# Designing a minibinder for a bacterial PPC domain-containing protein

The target is a bacterial PPC domain-containing protein.

Target sequence: MKKSMFMVFMVLSIAVYAQEGMPDVYSVTSQFERIEIVRMKPGTDMLEGLEKFVKEENIKNAVILTGIGSVTDYHFHVVSDKNLPPAEEFPKASVAMDLIAVQGYILNRRIHAHITLSDENSVIGGHLEPGTKALTFFILTIGILPDALEIEHLDNYKL

Starting binder: SEMVDDYLKGLDDEDYEYGKELLRLRYKDDASKYEDLLDRFYNSAGDDDGPTYSSLSEDEKDMLYRIYDLISFF

The two are predicted to dock like this:
């Protein structure tokens, strides 16, 4: 009886939020099933390499925890105003830089990642675009989340 | 990429129309060239000879990925 009442309450609560929109703050609880250390060889486009990993390993949900390496080319975007959808700029260049960080998510197989790059003068970065290519390598640590986890819309700012 | 192709060619009518609205808001006077590129992919659903991301020029690849990224958040 208590377990059945708890299950009904949980379903009812989810339905209420879905009808009225998302609360200001919510969380999704989970655990990593495993970690994967993913290495991309010189010349690899990071986004293409991630797409390949997602497809070949059948990854649905994951956290991109960290990544290091270096680039010959970069391409990323940054927000450039406060509108929704925001205006964006798309920095792109063929230059050598260190890859200091890769962070992000794989949400129902869709990749949403940000990168941080450094040279001797500056630190730059933003939302990963096609055309960010490895000079030496990319080595990423990716935490695999359960397939049943409902996080497809986690980055939807309209909700 | 195959993910971009599958997503854009698989849009339903409501997401397609909302996607065009988003492109008009984002790109304003330039929106028509983005809308035309979206239309090429959306209207090719089920066409084995239709366009693919990998077959595009580098500039069109950049544009198509911008379309995909903007719309796929919703």
């Amino acid at each position: 009886m208590k377990k059945s009442m708890f299950m009904v309450f949980m379903v009812l609560s989810i339905a209420v939020y879905a009808q009225e929109g998302m609360p200001d703050v919510y969380s999704v609880t989970s655990q990593f099933e495993r970690i994967e250390i993913v290495r991309m060889k010189p010349g690899t486009d990071m986004l293409e390499g991630l797409e390949k990993f997602v497809k070949e390993e059948n990854i649905k949900n994951a956290v991109i925890l960290t990544g290091i390496g270096s680039v010959t080319d970069y391409h990323f975007h940054v927000v450039s105003d406060k509108n929704l959808p925001p205006a964006e700029e798309f920095p792109k260049a063929s230059v050598a830089m260190d890859l200091i960080a890769v962070q992000g998510y794989i949400l129902n197989r869709r990749i949403h990642a940000h990168i941080t790059l450094s040279d001797e003068n500056s630190v730059i970065g933003g939302h990963l675009e096609p055309g960010t290519k490895a000079l030496t390598f990319f080595i990423l640590t990716i935490g695999i989340l359960p397939d049943a986890l409902e996080i497809e819309h986690l980055d939807n700012y309209k909700l | 990429s195959e993910m971009v192709d599958d997503y854009l060619k698989g849009l339903d009518d409501e997401d397609y129309e909302y996607g065009k609205e988003l492109l008009r808001l984002r790109y304003k006077d330039d929106a028509s060239k983005y809308e035309d590129l979206l239309d090429r992919f959306y209207n090719s659903a089920g066409d084995d000879d239709g366009p693919t991301y990998s077959s595009l020029s580098e500039d069109e690849k950049d544009m198509l990925y911008r379309i995909y990224d903007l719309i796929s958040f919703f």

Nothing here is measured experimentally: all structures and effects on binding are computed predictions.

## The binder's termini and central contacts

Variant 1. What do M3Y, R26V, R66L and F74D do to the starting binder, the first template (the best design so far)?

Result: The variant ranks far lower and cannot be placed reliably. In the template, binder Met3 meets target Glu51, Arg26 pairs with target Glu88, Arg66 lies against target Phe90, and Phe74 covers target Asn156, Tyr157 and Lys158. Losing a salt bridge and an aromatic contact could be costly, but no replacement is isolated.

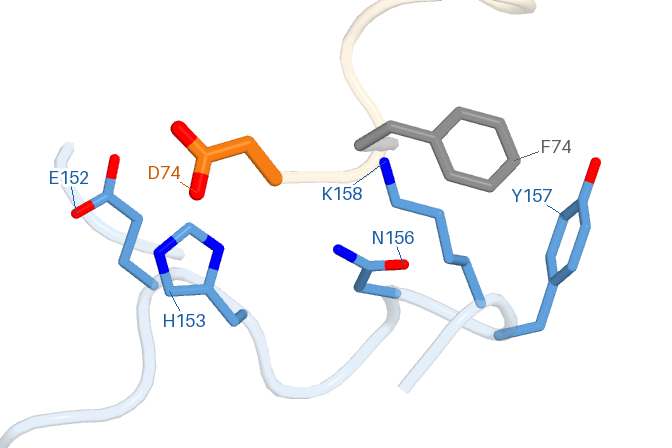
F74D on the earlier pose near target Asn156, Tyr157 and Lys158, with the old side chain gray, the new orange and target residues blue. Dashes in these pictures mark polar contacts in a single prediction; a bond that most other predictions lack is treated as absent in the text.

Variant 2. How do the loop replacements E2W and Y53M fare?

Result: Predicted affinity falls sharply, and the binding mode becomes uncertain. Tryptophan cannot reproduce binder Glu2's salt bridge to target Lys55, while binder Tyr53 only grazes target Pro130 in the template. Either replacement could be responsible.

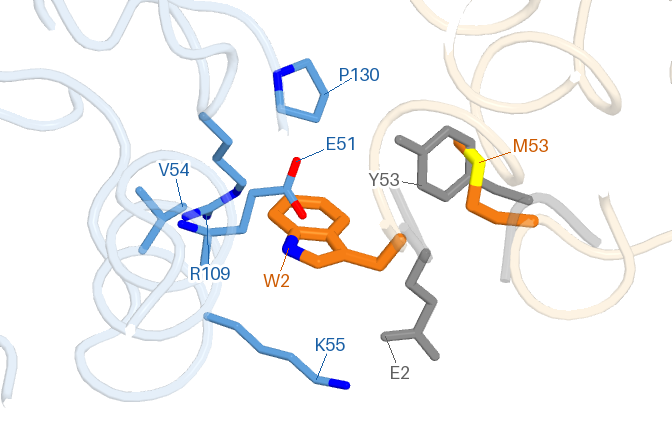
E2W and Y53M on the earlier pose, near target Lys55 and Pro130.

Variant 3. What follows from Y65M and S72W in helix 4?

Result: The pair ranks lower, without a dependable pose. Methionine removes the binder ring lying against target Leu47 and Pro130, and tryptophan adds bulk where binder Ser72 skims target Arg110. Lost packing and crowding are both plausible.

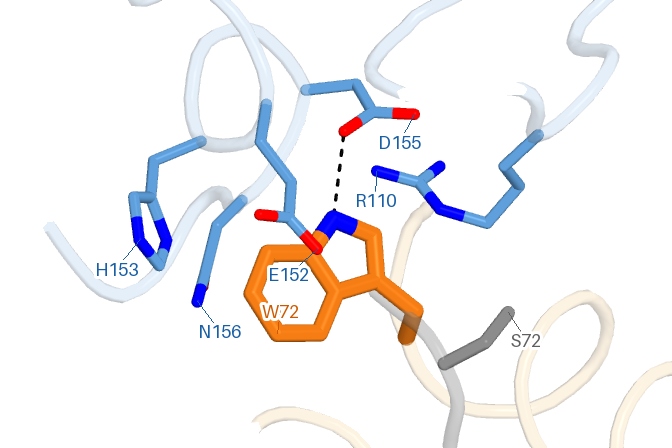
S72W near target Arg110, Glu152 and His153.

Variant 4. What about the aromatic exchanges Y53F and F73W?

Result: They are predicted to impair binding, and the pose is unresolved. Binder Tyr53 loses its hydroxyl, and a larger ring replaces binder Phe73, which nestles among target His112, His127, Asp155 and Tyr157. The indole may fit poorly there.

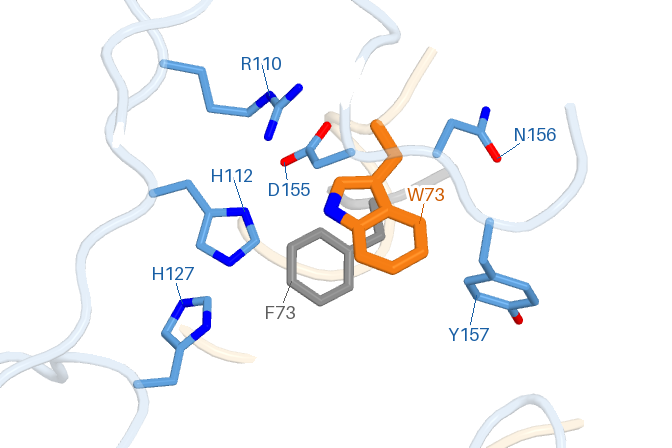
F73W near target His112, His127, Asp155 and Tyr157.

## Around target Glu51, Pro85 and Pro130

Variant 5. How does the binder respond to M3G and Y68R?

Result: The variant ranks higher and becomes the template. Glycine gives up most of binder Met3's contact with target Glu51, while Arg68 rests against target Arg110, which Tyr68 only brushed. Binder Tyr53 and Tyr65 gain hydrogen bonds to target Glu48 and Glu51, respectively, though Ser1 loses its bond to Glu51. These new contacts may outweigh the losses.

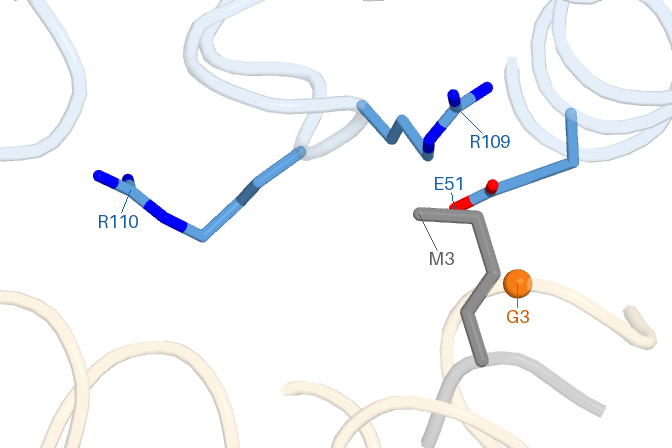
M3G near target Glu51, Arg109 and Arg110.

Variant 6. What is the effect of L25W with F73Y?

Result: Predicted affinity rises, and both replacements carry forward. Binder Trp25 in helix 2 reaches target Pro85, whereas leucine had no lasting contact. Binder Tyr73 keeps phenylalanine's contacts with target His112, Asp155 and Tyr157. Aromatic rings sit well against proline, making Trp25 the likelier, though unproven, contributor.

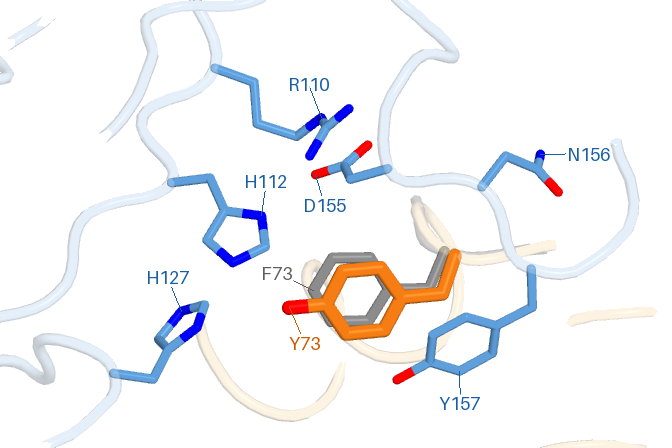
F73Y near target His112, Asp155 and Tyr157.

Variant 7. Where do G3M and D62A leave the design?

Result: It ranks lower, in a shifted pose. Binder Met3 replaces glycine's backbone hydrogen bond to target Glu51 with packing along Glu51, Val54 and Lys55. Binder Ala62 touches target Pro130 but surrenders aspartate's contact with target His75 and salt bridge to Lys92, possibly the greater effect.

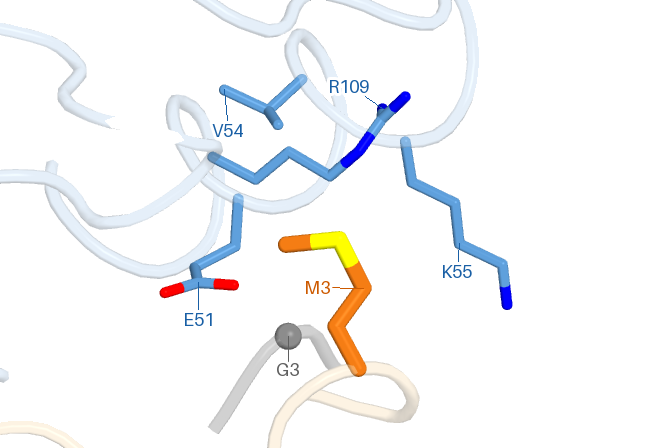
G3M near target Glu51, Val54 and Lys55.

Variant 8. What does D62A do alone?

Result: It is predicted to destabilize the complex greatly. Binder position 62 again trades target His75 and Lys92 for Pro130, and a new salt bridge from binder Asp59 to Lys92 evidently does not compensate. Binder Gly3 and Tyr65 also lose hydrogen bonds to target Glu51. The milder fall in variant 7 suggests that Met3 helps alongside Ala62.

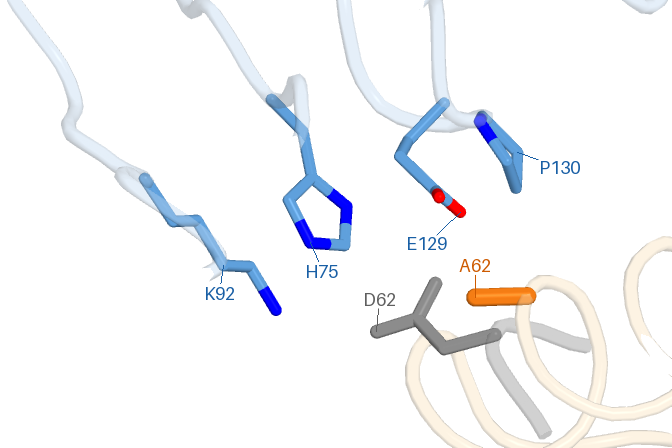
D62A near target His75, Lys92 and Pro130.

Variant 9. What happens when G3M and D62A are combined with R26Q and Y73Q?

Result: The combination is predicted to improve binding and becomes the template. The pose shifts, with binder Met3 and Ala62 touching the same residues as in variant 7. Binder Gln26 keeps arginine's hydrogen bond to the target Pro86 backbone and adds contact with Pro85. Binder Gln73 leaves target His112 and Tyr157 for Arg110, hydrogen-bonding to His153 through its backbone and to the backbone of Asp155. Binder Trp25 now reaches target Tyr157.

Only the glutamines distinguish this from variant 7, so one or both account for the reversal. The cost of a replacement can depend on its companions.

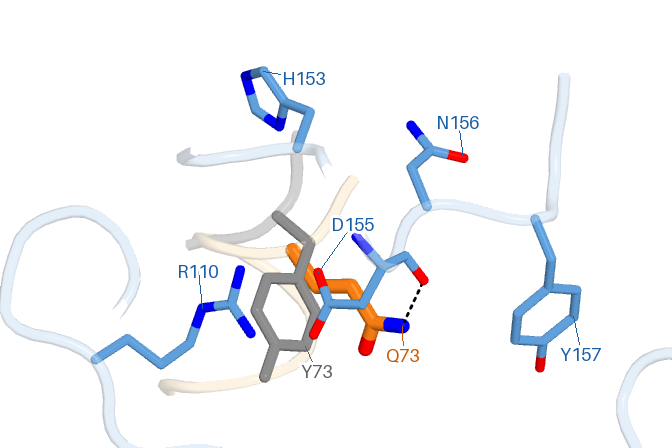
Y73Q near target Arg110, His153 and Asp155, with the old binder laid onto the new pose.

## Helix 4 and the terminal phenylalanine

Variant 10. How do D69Y and F74L compare with the template?

Result: They rank far lower. Binder position 69 moves from target Arg110 to His112, and Leu74 only skims target Lys158, where phenylalanine covered Asn156, Tyr157 and Lys158. Binder Gln73 also loses contacts with target Arg110, His153 and Asp155. Leucine may be too small to replace the ring, although Tyr69 could also disturb this region.

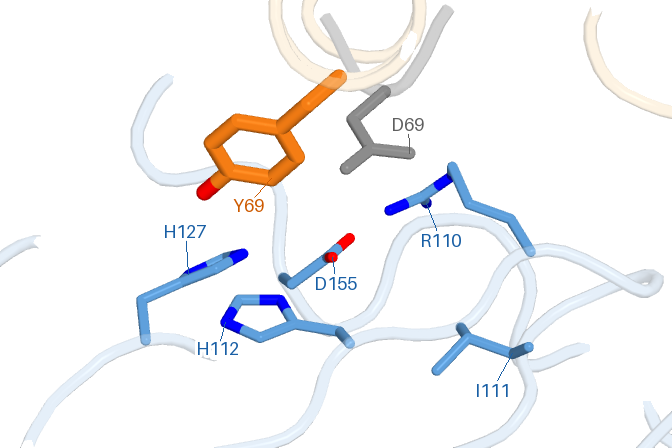
D69Y near target Arg110 and His112.

Variant 11. What comes of R66N and D69E?

Result: Predicted affinity falls. Binder Asn66 hydrogen-bonds to target Glu129 but lacks arginine's salt bridge to Glu88 and its contacts with His77 and Phe90. Binder Glu69 adds a salt bridge to target Arg110 and a hydrogen bond to His127, yet approaches the similarly charged Asp155. Repulsion and lost packing may outweigh these gains.

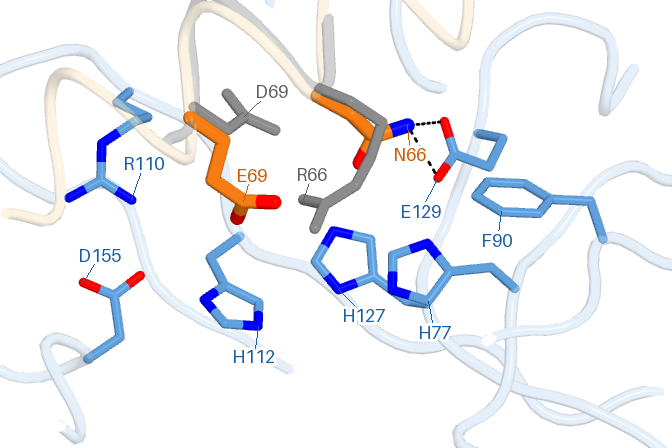
D69E and R66N near target Phe90, Arg110, Glu129 and Asp155.

Variant 12. How does the nonpolar set Y27W, Y65L, R66L and R68I perform?

Result: It ranks much lower, with no trustworthy pose. In the template, binder Tyr27 and Arg66 bond to target Glu88, while Tyr65 and Arg68 bond to target Glu51. Removing these hydroxyls and positive charges probably deprives both carboxylates of partners.

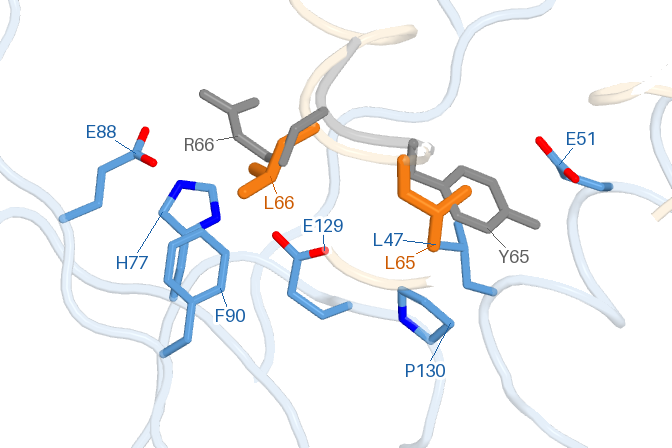
Y65L and R66L on the earlier pose, near target Leu47, Glu51, Glu88 and Phe90.

Variant 13. What do M3D and Q73L bring?

Result: They are predicted to impair binding severely. Binder Asp3 pairs with target Lys55 but abandons methionine's contacts with Glu51 and Val54, and binder Glu2 loses its own bridge to Lys55. Binder Leu73 touches more of the target, including Asn156 and Tyr157, but loses the hydrogen bond to the Asp155 backbone. Each side chain may have the wrong polarity for this pose.

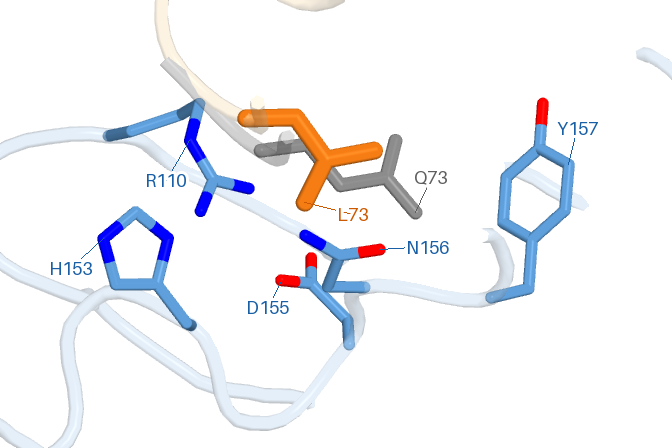
Q73L near target Arg110, Asp155, Asn156 and Tyr157.

Variant 14. What is the outcome of A62F with F74T?

Result: Predicted affinity falls steeply, and no reliable placement emerges. Phenylalanine may crowd binder Ala62's site beside target Pro130, while threonine removes the binder ring covering target Asn156 to Lys158. As in variants 1 and 10, other replacements obscure the cost of losing Phe74.

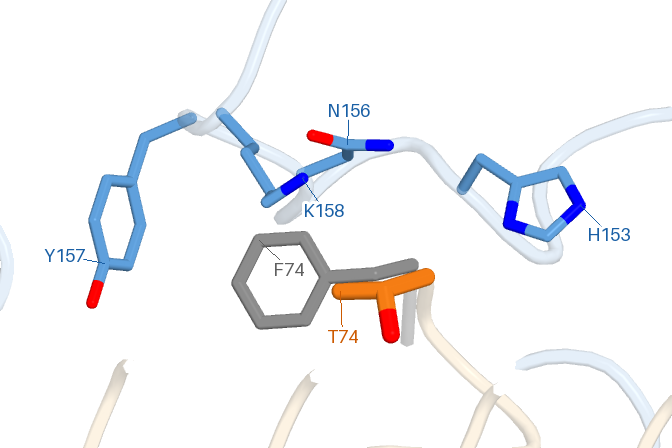
F74T on the earlier pose, near target Asn156, Tyr157 and Lys158.

## The interface rim and neighbouring positions

Variant 15. How much do Y18M and E58D matter?

Result: The variant ranks lower. Binder Met18 loses tyrosine's faint contact with target Lys158, while Asp58, like glutamate, only brushes the target around His75 and Pro130. These contacts do not explain the decline.

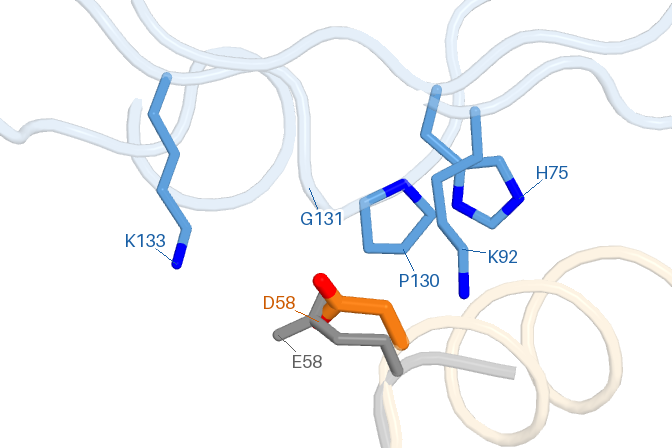
E58D near target His75, Pro130 and Gly131.

Variant 16. What follows from Y18N, A62I, R66K and S72D?

Result: They are predicted to destabilize the complex considerably. Binder Asn18 loses touch with target Lys158, and Ile62 moves from target Pro130 to His75. Binder Lys66 retains target Phe90 and Glu88 and adds a bridge to Glu129. Binder Asp72 pairs with target Arg110 but loses serine's hydrogen bond to Glu152, and binder Asp59 loses target Lys92. The new salt bridges apparently cannot offset these disruptions.

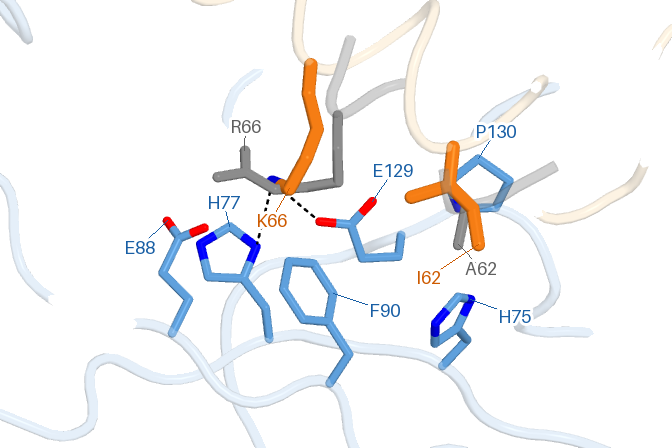
R66K and A62I near target His75, Glu88, Glu129 and Pro130.

Variant 17. What does the loop replacement S54D do by itself?

Result: It ranks higher and is carried forward. Neither serine nor aspartate at binder position 54 touches the target consistently, and binder Gln73 loses contact with target Arg110. The contacts leave the gain unexplained; an effect on loop shape or overall charge is possible.

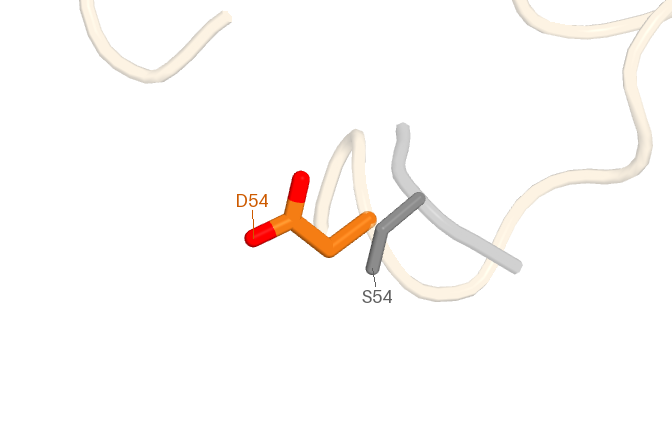
S54D, with no target residue close enough to be drawn.

Variant 18. How do E2A and Y18K fare?

Result: The pair is predicted to stabilize the complex and is kept. Binder Ala2 gives up the salt bridge to target Lys55, and Lys18 loses tyrosine's light contact with target Lys158. Binder Ser1 exchanges target Glu51 for a backbone hydrogen bond to Lys55. These changes offer no clear explanation, but show that Glu2's bridge is dispensable here.

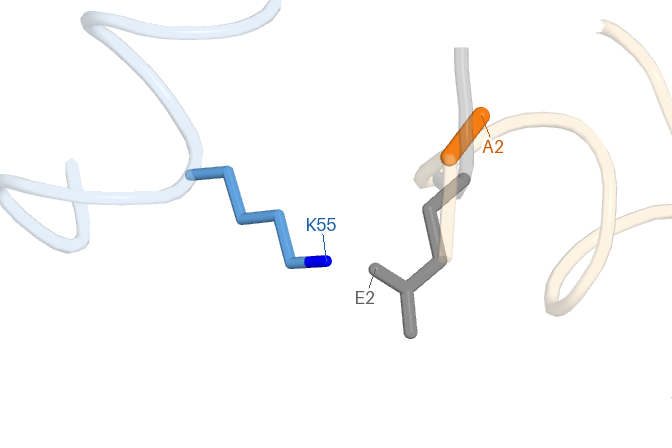
E2A near target Lys55.

## What this target wants

Variant 18 is the best design overall and ranks far higher than the start, with a confidently predicted interface. It carries E2A, Y18K, L25W, R26Q, S54D, D62A, Y68R and F73Q.

Final binder: SAMVDDYLKGLDDEDYEKGKELLRWQYKDDASKYEDLLDRFYNSAGDDDGPTYDSLSEDEKAMLYRIRDLISQF

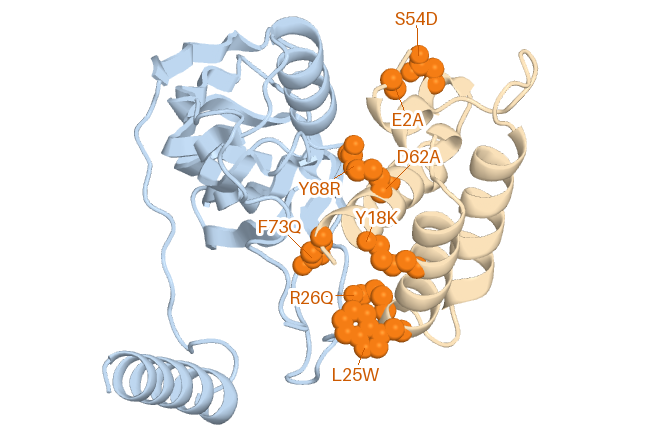
The final complex, with the target pale blue, the binder pale orange and side chains that differ from the start as orange spheres.

The predictions favor an interface centred on helix 4, though most positions are tested only in combination. Binder Tyr65 provides a ring against target Leu47, Glu51 and Pro130. Binder Arg66 lies against target Phe90 and pairs with Glu129, while Arg68 pairs with target Glu51 and Asp59 with target Lys92. Compact polar residues at binder positions 69 and 72 suit target Arg110, and Gln73 hydrogen-bonds to target His153 and Asp155.

Around this core, the predictions favor binder Trp25 and Phe74 against target Tyr157 and Lys158, with Trp25 also reaching Pro85. Binder Tyr53 offers a hydroxyl to target Glu48, and Met3 a nonpolar chain to target Val54 and its neighbours. Alanine at binder position 62 is favored only alongside the other replacements of variant 9.

The predictions discourage stripping polar partners from the target's glutamates, removing the rings at binder positions 65 and 74, enlarging positions 62, 69 and 72, and adding salt bridges at the expense of existing packing and hydrogen bonds.